# Designing a minibinder for a putative 3-methyladenine DNA glycosylase

Target, putative 3-methyladenine DNA glycosylase: MSPDPAPLPRSFFDRDPVEVAPELLGAHLRVDDVVVRLTEVEAYRGQGEDPGSHSYRGRTPRVESMWGPPGHLYLYFTYGMHWCANLVCWPPGRSGAVLLRAGEVIRGHDLVAARRAAVRPRDWTRGPARLTKALALDSSDDGSDALGSGRVAVSKREALPPSLIRSGPRVGVSGPGGDAVAYPWRFWVDGEPSVSAYRPGRRGRLAPDPAPRHEGSDPR

Starting minibinder: GKRYILTRDDREDLEEDQGDLKSQVDYYAEKAGNPKVGKKLKKMVDDFFDKLFDDDKFLQEQYHKSGSISQAVLNFLASIASLMKKYFM

Folding the sequences together gives this model.
């Protein structure tokens, strides 16, 4: 019966997402009665800085929460069926976030098992959409404060040894934002089974001309 | 006509759906004691998703036939569920 650790301070997120992301590895993300230990994250900077970011070309209604206060959630809807969750970084008016890609369920196993009955436990939270399904995060959580007293809380127990932290190119990012030298902004815990497989961006999978895109880069 | 554009986020979500469906096939194949049919169904799953990822003509056909890729995937899931009922019930 150990009490939950206190949420991370606001100042932890009020800085560069590239610095925040590796320090989030091993942190506990609680949503109601479920706790996940984060094992894979990605950093995204913002407008004019990161061609892989949804906010690269500017502030739109779909990415509004990404420009909000540090330590708040930004959720986006993908593929027409799935949510992906981010923790916002930097002060309001500057966009940047850490995408939560994978973790290990450490509390609430029975609830996650019910939600994900035909998915083996190692895969419950192995990917950003799987993570939000296991945690039952949805549109009502977009913009909410993950450092307050609500249903979502992010806390950190102990720093991981630097030797366990790996970095590399972001999963599935096409174009310049996927470059392994310029943007090695995927971070994961070495040896963790929940870490998702790397896949490069694929030529011809993204619009050659994005003119028909609805509300930005995200087709949903 | 209008072409569907497969984003990186779409690809990742589709790969997760592929993995989840294969796990579902394995779960019911084991309960039914029918691993041989389970293997065949998983191959059908892999074939469908590999074509969505790697065959632009197939991707466009699915999009136009179903109105959206999410609906095409839901239709495929329904066909696999029907086969699982037939062989694993």
């Amino acid at each position: 019966m150990s009490p939950d650790p206190a949420p991370l301070p606001r100042s932890f997120f009020d800085r560069d997402p590239v610095e925040v992301a590796p320090e989030l590895l091993g942190a506990h993300l609680r949503v109601d009665d479920v706790v996940v230990r984060l094992t894979e994250v990605e950093a995204y900077r913002g407008q004019g800085e990161d061609p892989g970011s949804h906010s690269y070309r500017g502030r739109t209604p779909r990415v509004e929460s990404m420009w909000g206060p540090p330590g708040h959630l930004y959720l986006y809807f993908t593929y027409g069926m799935h949510w992906c969750a981010n923790l916002v970084c930097w002060p309001p008016g500057r966009s940047g976030a850490v995408l939560l890609r994978a973790g290990e369920v450490i509390r609430g196993h029975d609830l996650v098992a019910a939600r994900r009955a035909a998915v083996r436990p190692r895969d419950w939270t192995r990917g950003p959409a799987r993570l939000t399904k296991a945690l039952a995060l949805d549109s009502s959580d977009d913009g909410s404060d993950a450092l307050g007293s609500g249903r979502v809380a992010v806390s950190k127990r102990e720093a991981l040894p630097p030797s366990l932290i790996r970095s590399g190119p972001r999963v599935g990012v096409s174009g310049p934002g996927g470059d392994a030298v310029a943007y090695p902004w995927r971070f994961w815990v070495d040896g963790e089974p929940s870490v998702s497989a790397y896949r490069p961006g694929r030529r011809g999978r993204l619009a050659p001309d994005p003119a028909p895109r609805h509300e930005g880069s995200d087709p949903r | 006509g209008k072409r569907y554009i497969l984003t990186r986020d779409d690809r990742e979500d589709l790969e997760e759906d592929q993995g989840d469906l294969k796990s579902q096939v394995d779960y019911y194949a084991e309960k039914a004691g029918n691993p041989k049919v389970g293997k065949k169904l998983k191959k059908m799953v892999d074939d469908f998703f590999d074509k969505l990822f790697d065959d632009d003509k197939f991707l466009q056909e699915q999009y136009h036939k179903s109105g959206s890729i999410s609906q095409a995937v839901l239709n495929f899931l329904a066909s696999i569920a029907s086969l699982m009922k037939k062989y694993f019930m």

All structures and binding changes here are computed predictions, not measurements.

## The binder's first helix

The first variant mutates binder Arg8 and Asp20 to Phe. Arg8 hydrogen-bonds to the backbone of target Gly52 and rests against Gly172 and Val173, while Asp20 forms salt bridges with target Arg116 and Arg130. Relative to the starting design, our initial template, the pair is predicted to be detrimental to binding. No reliable pose emerges. Phenylalanine cannot form salt bridges, a plausible cost, though either mutation could be responsible.

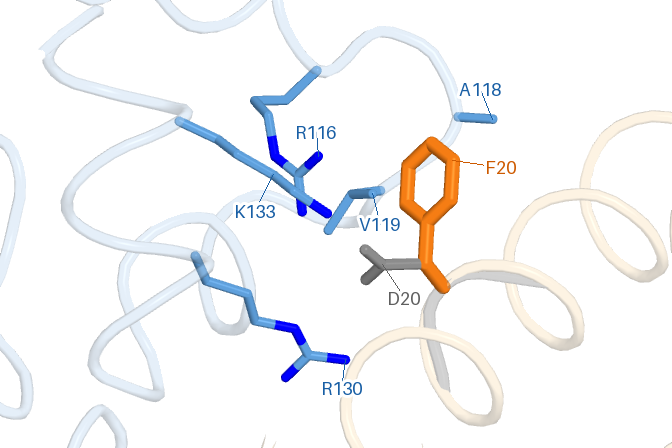
Binder Asp20 to Phe near target Arg116, Arg130 and Lys133, with the old side chain gray, the new one orange and target residues blue. In every panel, a dashed line is a polar contact in that particular model; the discussion ignores those that don't recur across predictions.

Next come binder Asp9 to Ala and Glu16 to Gln. Asp9 hydrogen-bonds to target His54, and Glu16 to the backbone of target Ala129 and Arg130. The expected effect on affinity is detrimental. The binder's placement is uncertain, but one or both lost carboxylates may matter as hydrogen-bond acceptors.

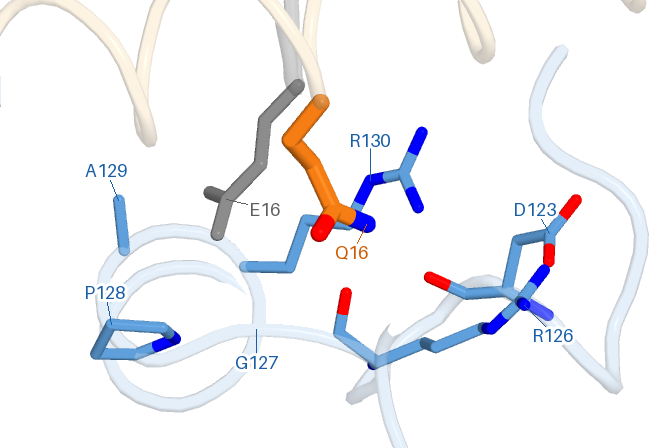
Binder Glu16 to Gln beside target Gly127, Ala129 and Arg130.

Binder Arg8 to Asp is combined with Ala81 to Glu. Arg8 lies against target Gly172 and Val173, whereas Ala81, in the fourth helix, makes no consistent target contact. The combination is modelled to disfavor binding, so the starting design remains the template. Without a dependable pose, contacts cannot explain the result or separate the mutations.

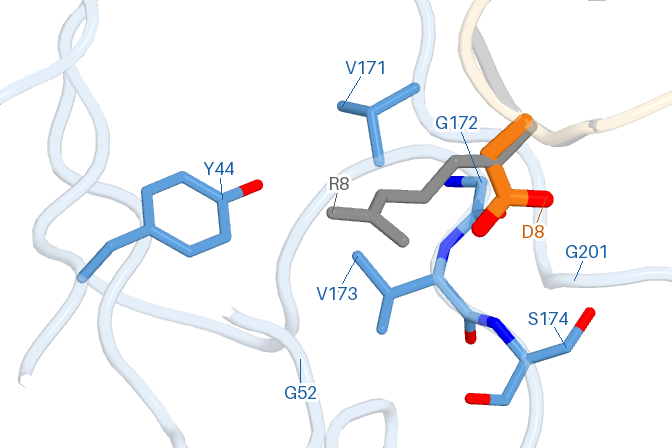
Binder Arg8 to Asp near target Gly52, Gly172, Val173 and Ser174.

## Loops and helices around the first helix

Leu6 to Tyr, in the binder's opening loop, comes with Phe53 to Arg in its second helix. The old residues only graze target Leu206 and Arg202, respectively. For binding, the pair is predicted to be beneficial, and this variant becomes the template.

The binder repositions, with Tyr6 brushing target Ser174 and Pro176. Arg53 makes a backbone hydrogen bond with target Arg202, despite the like charge of target Arg199 nearby. Binder Thr7 gains a backbone bond to target Ser174, while binder Asp9 loses its bond to target His54. The new seating may explain the gain, but neither mutation can be credited alone.

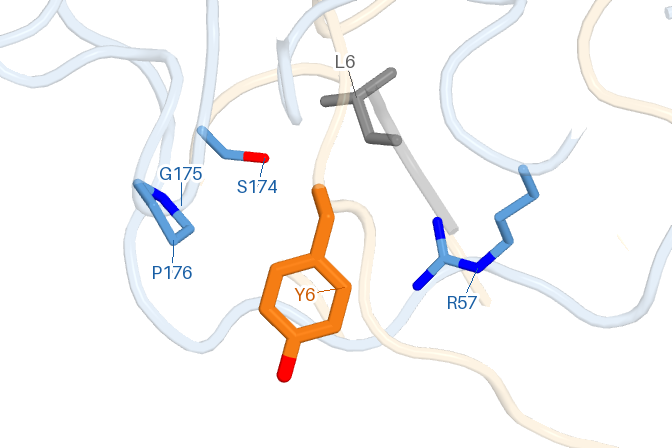
Binder Leu6 to Tyr near target Arg57, Ser174 and Pro176.

Ser70 to Arg alters a residue in the binder's fourth helix that lightly touches target Tyr79 and Met81. The Arg70 form is predicted to perform worse than the template. Arginine leans on Met81, the pose moves, and binder Asp20 loses its packing against target Val119. The long side chain may be hard to accommodate here.

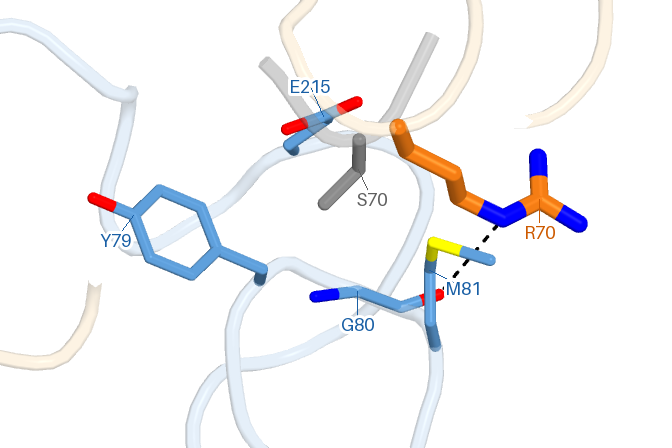
Binder Ser70 to Arg beside target Tyr79, Gly80 and Met81.

Binder Arg8 to Asp now accompanies Ser68 to Tyr. In this template Arg8 hydrogen-bonds to target Tyr76 and sits near target Arg101, while the loop residue Ser68 has no regular partner. The pair is expected to benefit binding relative to the template, and both mutations are kept.

In the shifted pose, Asp8 hydrogen-bonds to the backbone and side chain of target Ser174, and Tyr68 meets target His214 and Glu215. Binder Asp9 regains its bond to target His54. Relief of repulsion near Arg101 may help, but Asp8 also appears in an earlier, poorer variant, so its partner mutation or the template probably matters.

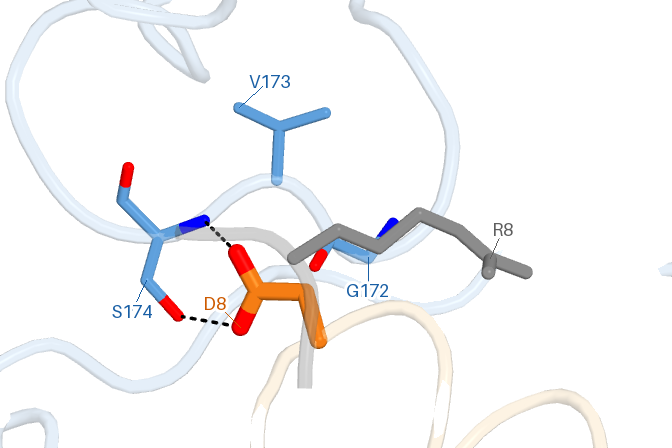
Binder Arg8 to Asp against target Gly172, Val173 and Ser174.

Binder Arg53 to Leu replaces a residue that now has no persistent target contact. The computed effect on affinity is strongly detrimental. No trustworthy pose results, and the contacts do not explain the loss.

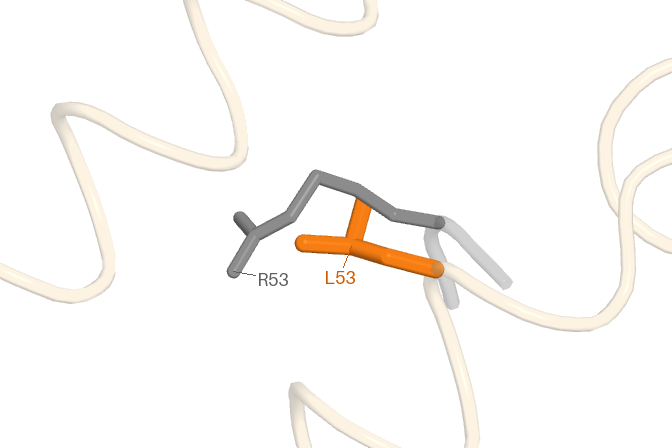
Binder Arg53 to Leu, with no target residue close enough to draw.

Binder Ser70 to Ala removes a hydroxyl from a residue that now nestles against target Gly80 and Met81 and hydrogen-bonds to Glu215. The mutation is predicted to disfavor binding strongly. The pose is unresolved, but the result suggests that the hydroxyl matters as well as small size.

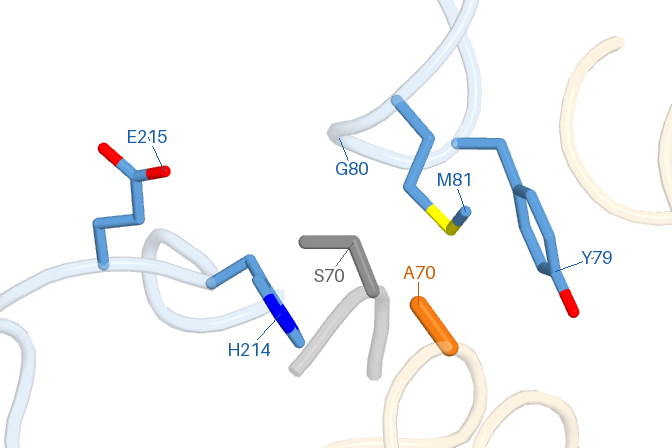
Binder Ser70 to Ala near target Gly80, Met81 and Glu215.

## Acidic side chains along the first helix

Binder Glu15 to Trp is paired with Asp20 to Ile. Glu15 forms a salt bridge with target Arg199, and Asp20 with target Arg116, Arg130 and Lys133. For binding, the pair is predicted to be highly detrimental. The binder cannot be placed with confidence. Hydrophobic groups probably suit these basic partners poorly, though each mutation's share is unknown.

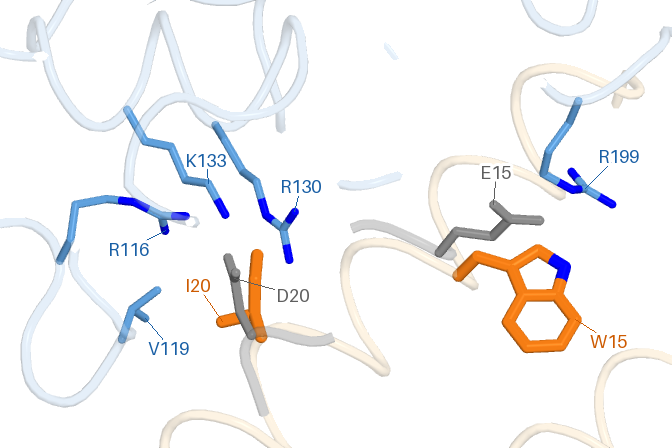
Binder Glu15 to Trp and Asp20 to Ile, with target Arg116, Arg130, Lys133 and Arg199.

Binder Asp13 to Ala trims a residue that hydrogen-bonds to target Thr78 and contacts His82, both in strands. The Ala13 form is predicted to perform far better than the template and replaces it. Alanine settles against target Tyr79. Burying a carboxylate means stripping away its water, and the bond to Thr78 may not repay that cost, which a methyl group avoids.

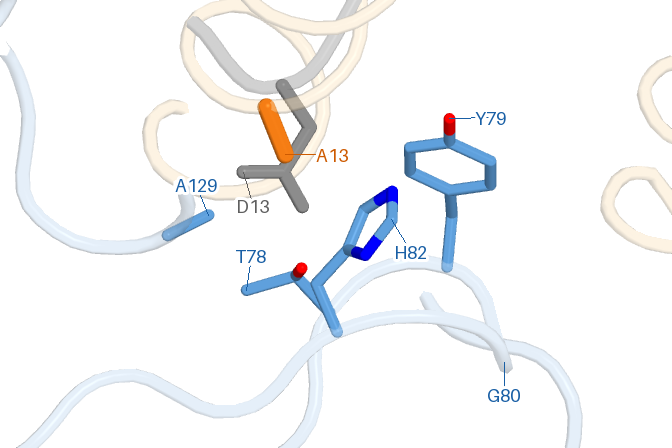
Binder Asp13 to Ala beside target Thr78, Tyr79 and His82.

The next variant combines binder Asp8 to Asn with Asp17 to Ser. Asp8 bonds to target Ser174, while Asp17 hydrogen-bonds to target Tyr79 and His82 and pairs with Lys133. Relative to the template, these mutations are expected to be very detrimental to binding. Both new residues keep the hydrogen bonds, but the Lys133 salt bridge and some packing disappear. Negative charge therefore seems important at one or both positions.

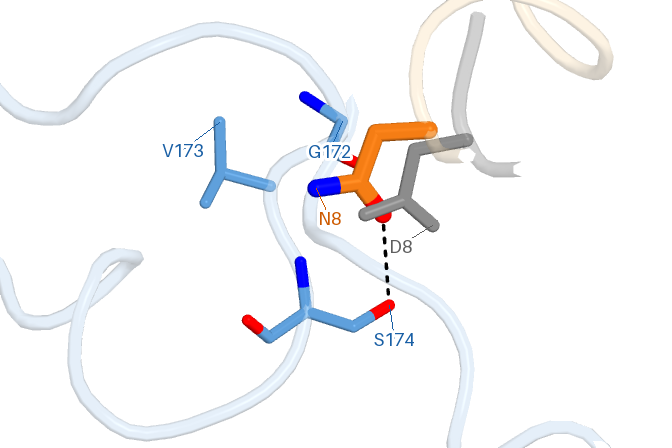
Binder Asp8 to Asn against target Gly172, Val173 and Ser174.

## The target's Tyr79 loop and basic patches

Thr7 to Arg changes a binder loop residue that just brushes target Gly216. The predicted effect on affinity is detrimental. The pose shifts, and Arg7 hydrogen-bonds to the backbone of target Phe77 but approaches target Arg62. That repulsion may outweigh the added contacts.

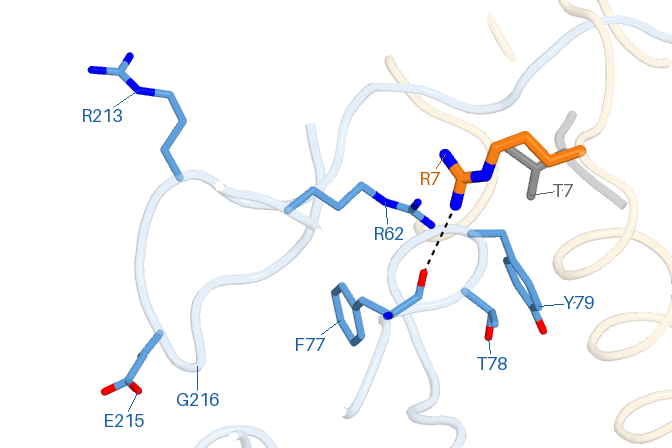
Binder Thr7 to Arg near target Arg62, Phe77 and Gly216.

Binder Asp20 to His comes with Tyr68 to Asn. Asp20 engages target Arg116, Arg130 and Lys133, and Tyr68 rests on target Asp218. Together the mutations are modelled to disfavor binding sharply. No clear pose is found. Lost salt bridges would fit the other Asp20 variants, although none changes that position alone.

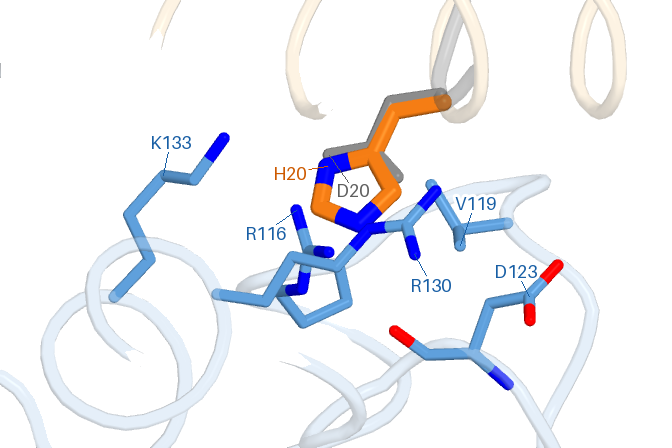
Binder Asp20 to His among target Arg116, Arg130 and Lys133.

Arg11 to His, in the binder's first helix, replaces a side chain lying against target Arg202. For binding, this mutation is predicted to be beneficial, and it joins the template. His11 contacts target Arg199 and Arg202, while binder Tyr4 and Tyr6 gain packing on target Tyr79 and Arg202, respectively. Being mostly neutral, histidine probably preserves contact while easing repulsion between the arginines.

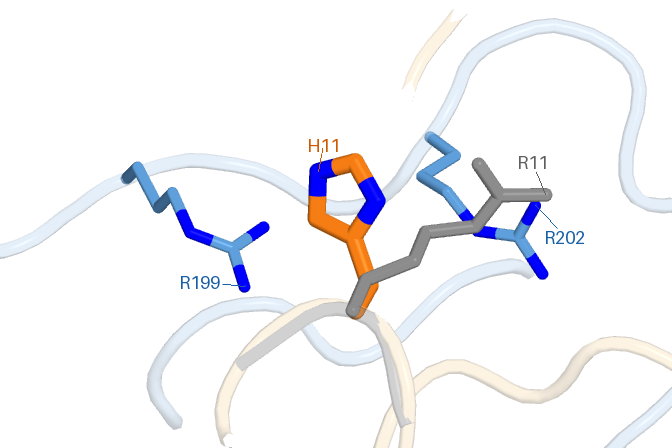
Binder Arg11 to His beside target Arg199 and Arg202.

Binder Ser70 to Ala is tried on this template, where serine touches target Tyr79, Gly80 and Met81 and shares a backbone-to-backbone hydrogen bond with Tyr79. The Ala70 form is predicted to perform worse than the template. Alanine keeps the packing, but the pose moves, the backbone bond disappears, and binder Tyr68 leaves target Asp218. The hydroxyl may help indirectly by holding this region in position.

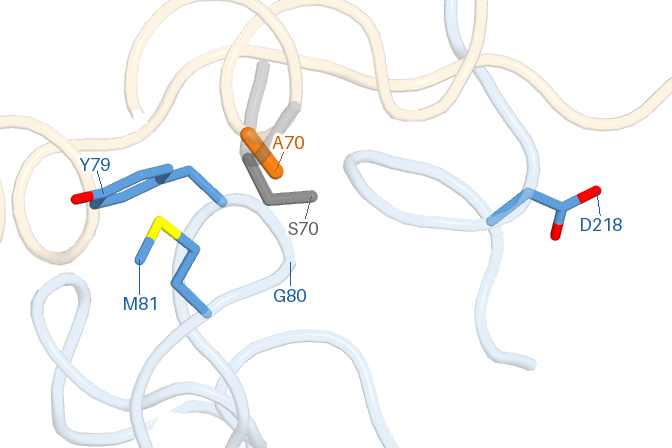
Binder Ser70 to Ala near target Tyr79, Met81 and Asp218.

Glu16 to Lys reverses a charge in the binder's first helix. Glu16 lies against target Gly127 and hydrogen-bonds to the backbone of Ala129 and Arg130. Relative to the template, the mutation is expected to be severely detrimental to binding. There is no dependable pose to inspect. These backbone groups lie at the start of a target helix, where exposed amides welcome a carboxylate, so lysine is probably a poor match.

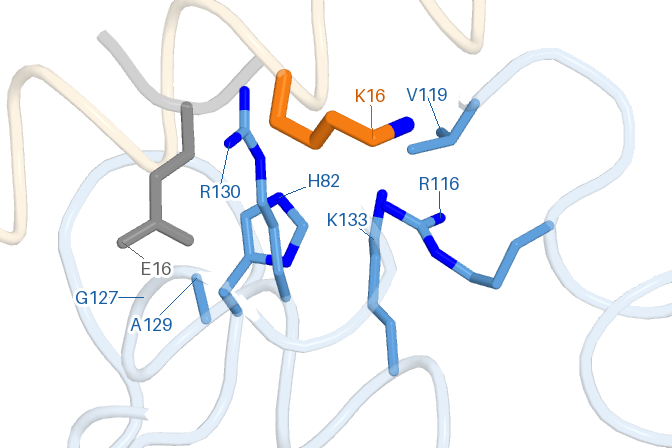
Binder Glu16 to Lys near target Gly127, Ala129 and Arg130.

## The interface as a whole

The best design carries Leu6 to Tyr, Arg8 to Asp, Arg11 to His, Asp13 to Ala, Phe53 to Arg and Ser68 to Tyr. Its interface is modelled confidently, and its predicted binding is far better than the starting design's.

Final minibinder: GKRYIYTDDDHEALEEDQGDLKSQVDYYAEKAGNPKVGKKLKKMVDDFFDKLRDDDKFLQEQYHKSGYISQAVLNFLASIASLMKKYFM

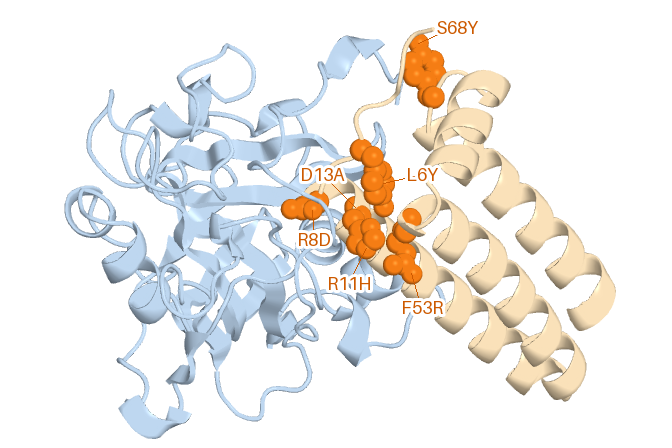
The final complex, with the target pale blue, the binder pale orange and side chains that differ from the start as orange spheres.

The predictions favor an acidic first helix whose carboxylates have specific partners. Binder Asp8 meets target Ser174 and Arg202, Asp9 meets target His54 and Tyr76, and Glu16 meets the target backbone at Ala129 and Arg130. Binder Glu15, Asp17 and Asp20 pair with target arginines and Lys133. Of these acids, only Glu16 is mutated alone, so the evidence for the others is less direct.

Around target Tyr79 and Met81, the predictions favor a small nonpolar residue at binder position 13 and serine at 70. Binder Leu14, Ile69, Val73 and Leu74 supply hydrophobic packing there, though none is varied. Histidine is preferred to arginine at binder position 11, and arginine to leucine at 53, the latter for unclear reasons. The binder's tyrosines at 6 and 68 are supported only as parts of pairs.

The modelled results argue against positive charge at binder positions 7, 11 and 16, against arginine or alanine at 70, and against giving up acids that pair with the target's basic residues.